# A helical minibinder against a NIPSNAP domain protein

A phenylalanine on one of the target's helices lies in the middle of this binding site, offering its ring to a partner. The target is a NIPSNAP domain-containing protein from Cyclobacteriaceae, and the partner is a minibinder of 68 residues in four helices.

Target sequence: MLWAFTANAQKDQYMVLEFVKVESDQLFDYIEFKDLMEKVYRQALNDHQITGWDFWALQSGASHSDFQYIMITYYDDPVKMMDGLDETKMIEYTKIAYPHLNDAQVVKLFENSLSMRELPMRLYMKQIVSTEDDFHMRPGVLASFDLMKAKEGNFAAYEKAEEEVFKPIHQKRIEQGLMGHWSLLRTALPLGTEAKSTHLTLNMYKDYMQFFNAQAYEDLDQTEADRKAVNEGLNSREQKWVYLATLENVVR

Starting binder: GGLFEAFFYIMPSDPDLKRKFKEAVKQANAIAKENGLDDEQYKDVMAEKLIQIAIETGNEELLALLQA

That phenylalanine is Phe212, and the binder's first three helices gather around it. All structures and outcomes described here are computed from models of the interface rather than measured. Each design is compared with its parent, the best design so far, and only an improvement is carried forward.

## Helix 3 and the target's Tyr208, Met209 and Phe212

Y42F, in binder helix 3, is expected to hurt. Tyr42 lies against the target's Tyr208, Met209 and Phe212. Without the hydroxyl, the ring loses Tyr208, and binder Val25 also parts from the target's Asn213. In this parent, the thinner packing may explain the cost.

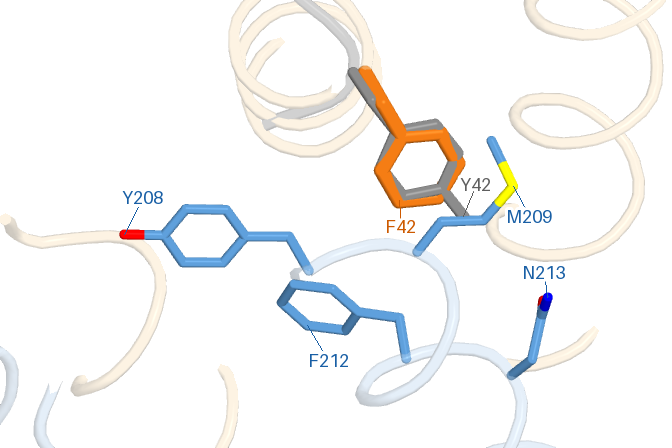
Y42F, with the old side chain in gray, the new one in orange, and target Tyr208, Met209, Phe212 and Asn213 in blue. Only one of the repeated predictions is pictured each time, with dashes for its possible hydrogen bonds; the text follows the consensus of the predictions, so the two can differ.

One turn along, M46L is also expected to hurt. Both side chains meet the target's Phe212, but with leucine, binder Phe21 loses the target's Gln215 and Ala216, and binder Val25 loses Asn213. A branched residue in place of flexible methionine may disturb how helix 2 sits.

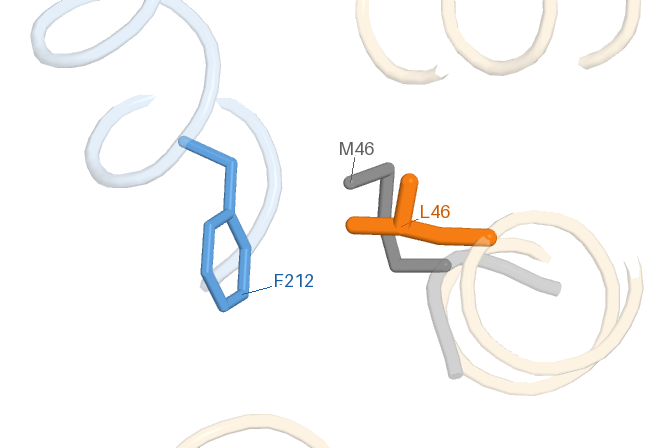
M46L beside target Phe212.

The prediction for D39M is that it hurts. Binder Asp39 sits near the like charge of the target's Asp207, yet it rests on Tyr208 and hydrogen-bonds to that residue's backbone. Methionine touches Asp207 and Met209 but gives up Tyr208, suggesting that this anchor outweighs the repulsion.

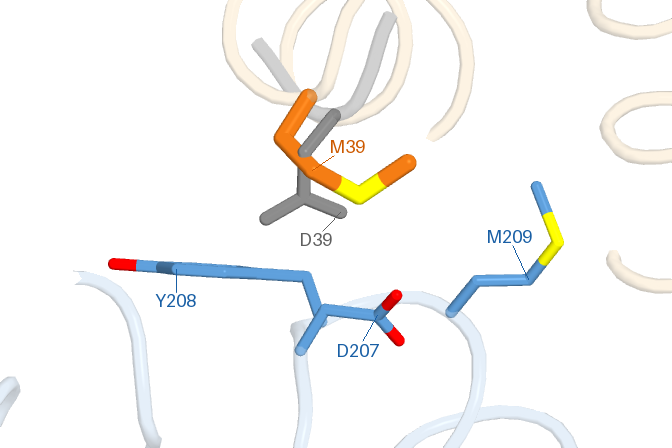
D39M with target Asp207, Tyr208 and Met209.

## Helices 1 and 2 around the central ring

A32V, in helix 2, is expected to make little difference. Alanine only grazes the target's Met209, whereas valine settles against it, but the added nonpolar contact brings no evident gain. The parent stays.

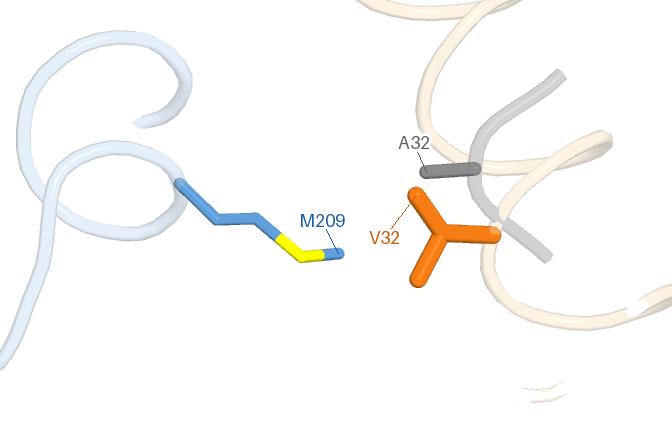
A32V next to target Met209.

In helix 1, F4D is expected to neither help nor hurt. Phe4 lies among the target's Gln59, Leu142, Tyr208, Phe211 and Leu244. Aspartate gives up Leu142 and Phe211 but hydrogen-bonds to Tyr208, while binder Gly1 gains a backbone hydrogen bond with Gln59. These polar contacts may offset the lost packing. Phe4 is retained.

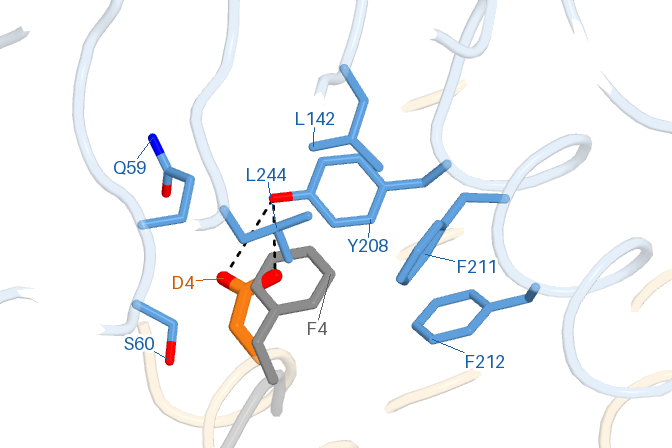
F4D among target Gln59, Leu142, Tyr208, Phe211 and Leu244.

V25M is expected to hurt badly. From helix 2, Val25 nestles against the target's Phe212, Asn213 and Ala216. With methionine, the binder cannot be placed reliably, so there are no new contacts to inspect. Compact valine may simply fit this spot better.

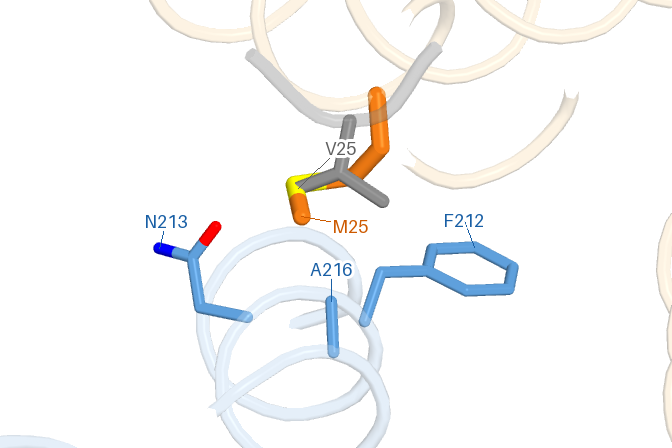
V25M with target Phe212, Asn213 and Ala216.

No real change is expected from F7Q, in helix 1. The phenylalanine contacts the target's Phe211, Phe212 and Gln215. Glutamine loses Phe211, keeps the others and adds a hydrogen bond to Gln215, apparently an even trade. The parent keeps Phe7.

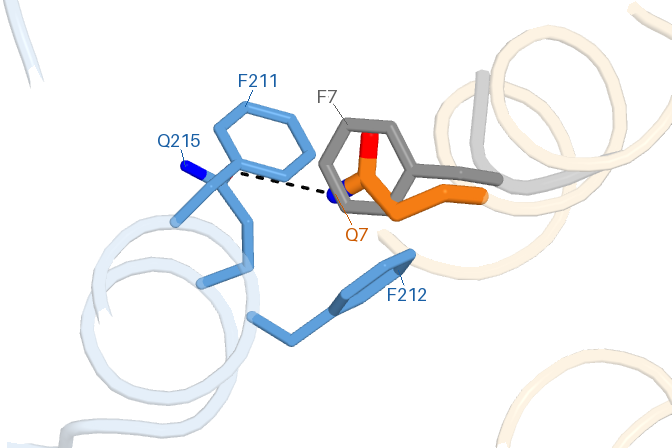
F7Q facing target Phe211, Phe212 and Gln215.

## The rim and its neighbours

Together, L3V+K22R+N29Q+K43I are expected to hurt. Each new side chain preserves its predecessor's role on the target: Val3 touches Phe212, Arg22 forms the salt bridge with Glu218, Gln29 hydrogen-bonds to Asn213, and Ile43 leans on Tyr208. Elsewhere, binder Phe4 loses the target's Leu142, and binder Phe21 loses Gln215 and Ala216. These indirect losses may matter, but no single mutation can be blamed.

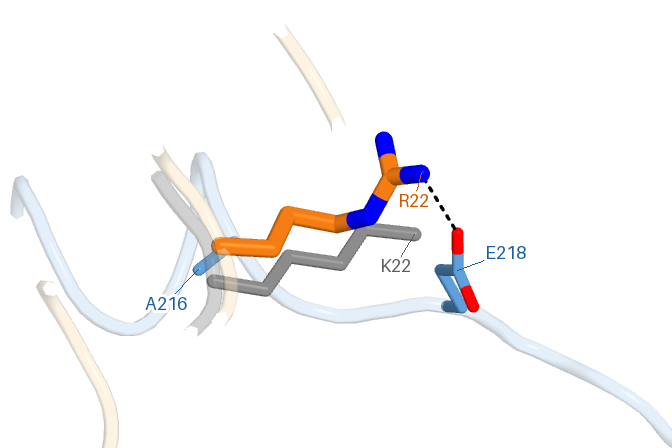
K22R with target Ala216 and Glu218.

P12E, in helix 1, is expected to help, and this design becomes the parent. Neither residue holds a steady contact with the target here, so contacts do not explain the gain. Replacing proline restores a backbone NH and might ease the helix, or the added charge might contribute.

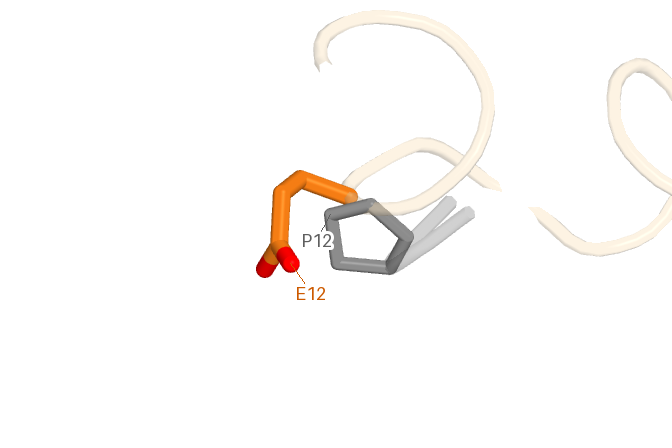
P12E, with no target residue close enough to be drawn.

On the new parent, L3F+V25R+D39N+K43R is expected to hurt. Phe3 still meets the target's Phe212, and Arg43 still meets its Tyr208. Arg25 keeps valine's partners and adds a hydrogen bond to Asn213, so a long side chain can be accommodated there. However, the parent's Asp39 hydrogen-bonds to the target backbone at Tyr208 and Met209, while Asn39 holds only Tyr208. Binder Phe4 also loses Phe212, and binder Phe21 loses Gln215. A weaker anchor is a plausible cause, though the mutations are not separated.

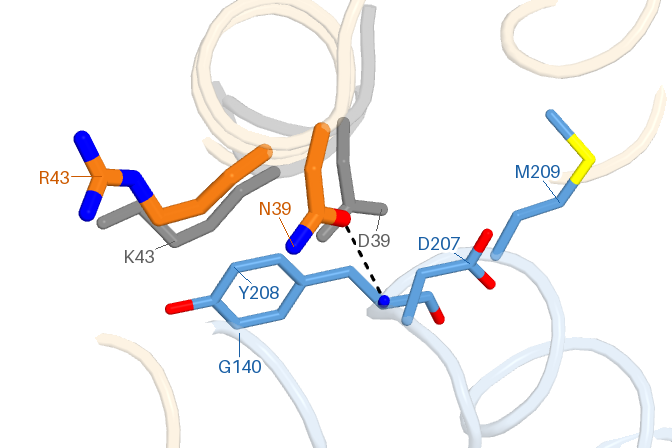
D39N and K43R near target Asp207, Tyr208 and Met209.

## Helix 1 along the target's loop and strands

E5L is expected to hurt. Binder Glu5 hydrogen-bonds to Ser60 in a target loop. Leucine cannot make that bond and finds no lasting partner, while neighbouring Phe4 slips off the target's Phe212. The polar contact probably helps to position helix 1.

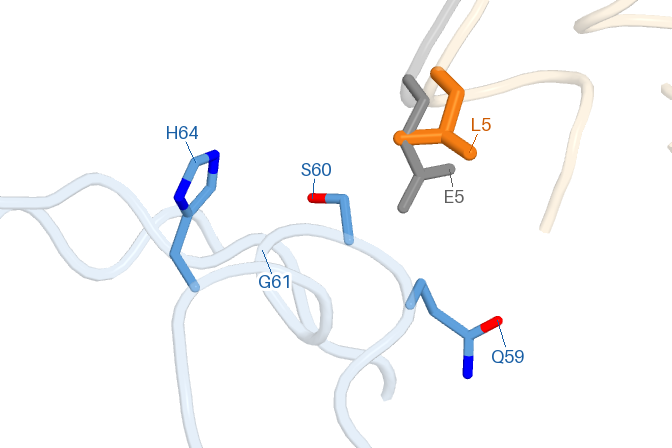
E5L beside target Gln59, Ser60, Gly61 and His64.

The combination G1S+F8M+I10N+Q67M is expected to help, and all four mutations are carried forward. Where Phe8 only brushes the target's Ser60, Met8 lies against its Phe211. Ser1 makes a glancing contact with the target's Gln59 and Ser60, and binder positions 10 and 67 have no steady partners before or after.

The binder also shifts on the site. Its Glu5 now rests on the target's Leu244 and hydrogen-bonds to the backbone there, while its Leu3 leaves Phe212 and its Phe4 leaves Leu142 and Phe211. Flexible methionine may let helix 1 settle against the strand, but the credit belongs to the whole set.

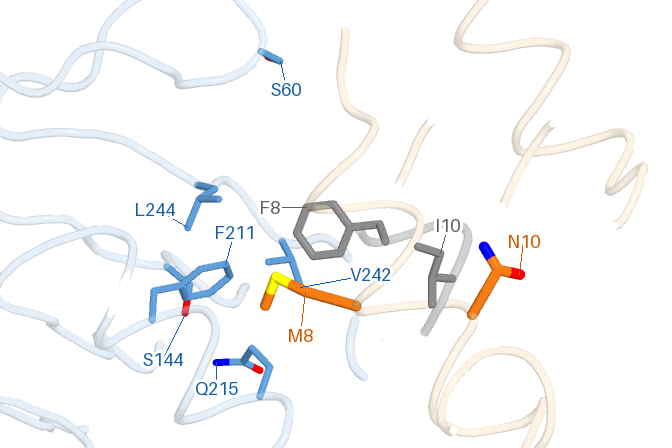
F8M and I10N with target Ser60, Phe211, Gln215, Val242 and Leu244.

## Position 42 and helix 4

Y42R is expected to leave matters about where they are. Arginine keeps the target's Met209 but loses Tyr208 and Phe212, and helix 2 sheds some packing. In possible compensation, binder Met8 reaches the target's Gln215, and binder Tyr9 reaches Lys240 and Trp241. The mutation is not kept.

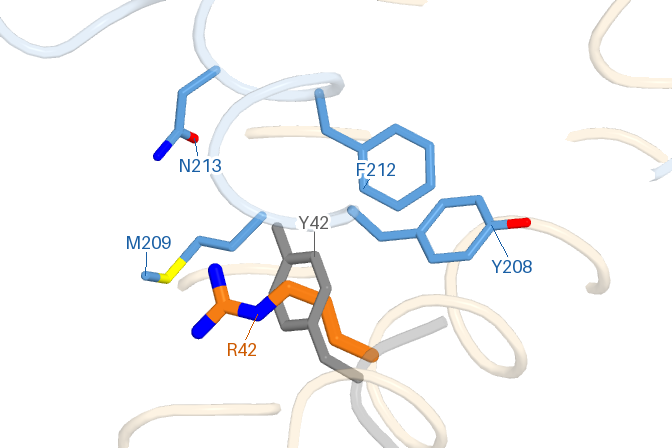
Y42R with target Tyr208, Met209, Phe212 and Asn213.

Made on the present parent, Y42F is expected to help and is carried forward. As before, the ring keeps the target's Met209 and Phe212 and loses Tyr208. This time binder Val25 holds on to Asn213, although binder Phe21 loses Ala216. The local contacts do not explain the reversal, but the shifted binder may be better served by a purely nonpolar ring. A mutation's effect can depend on the parent that receives it.

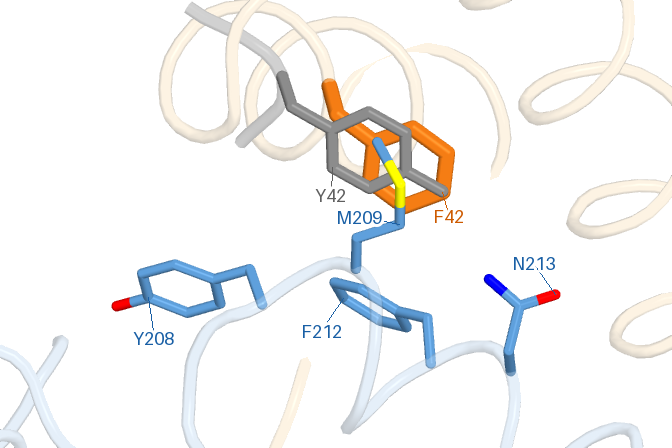
Y42F among target Tyr208, Met209, Phe212 and Asn213.

L66A, in helix 4, is expected to help as well, and it is kept. Neither leucine nor alanine makes a lasting contact with the target. Any benefit is presumably indirect, perhaps through the packing of the binder's own helices.

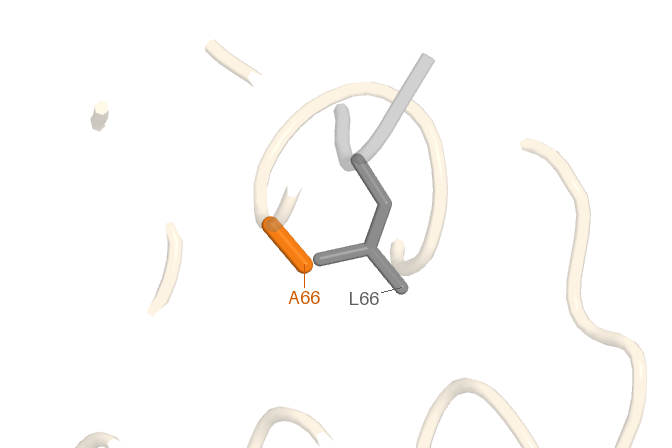
L66A, with no target residue near enough to show.

## What the site asks of a binder

The best design carries G1S+F8M+I10N+P12E+Y42F+L66A+Q67M. It is predicted to be far better than the starting binder, and its interface is modelled with confidence.

Final binder: SGLFEAFMYNMESDPDLKRKFKEAVKQANAIAKENGLDDEQFKDVMAEKLIQIAIETGNEELLALAMA

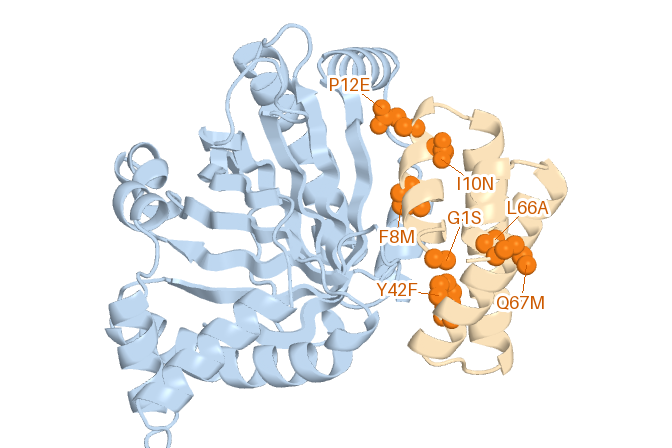
The whole final complex, with the target in pale blue, the binder in pale orange, and side chains that differ from the start as orange spheres.

The predictions favor a nonpolar collar around the target's Phe212, formed by binder Phe4, Phe21, Val25, Phe42 and Met46. Valine is preferred to methionine at position 25, and methionine to leucine at 46. Phenylalanine is favored at 42 only in the later, shifted complex. Positions 4 and 7 are more forgiving, at least in the starting binder, where each accepts a polar side chain that makes a hydrogen bond.

Around the collar, the models favor polar anchors: binder Asp39 on the target backbone at Tyr208 and Met209, Asn29 on the target's Asn213, and Glu5 on its Ser60 and Leu244 backbone. Binder Lys22 forms a salt bridge with Glu218, and in the final complex Glu12 forms another with the target's Arg237. Helix 1 extends the packing toward the strands, with Met8 on the target's Phe211, Gln215 and Val242, and Tyr9 on its Gln239, Lys240 and Trp241.

The predictions argue against methionine at position 25 above all, against trading the hydrogen bonds of Glu5 or Asp39 for nonpolar bulk, and against conservative-looking swaps that keep their own contacts while loosening their neighbours'.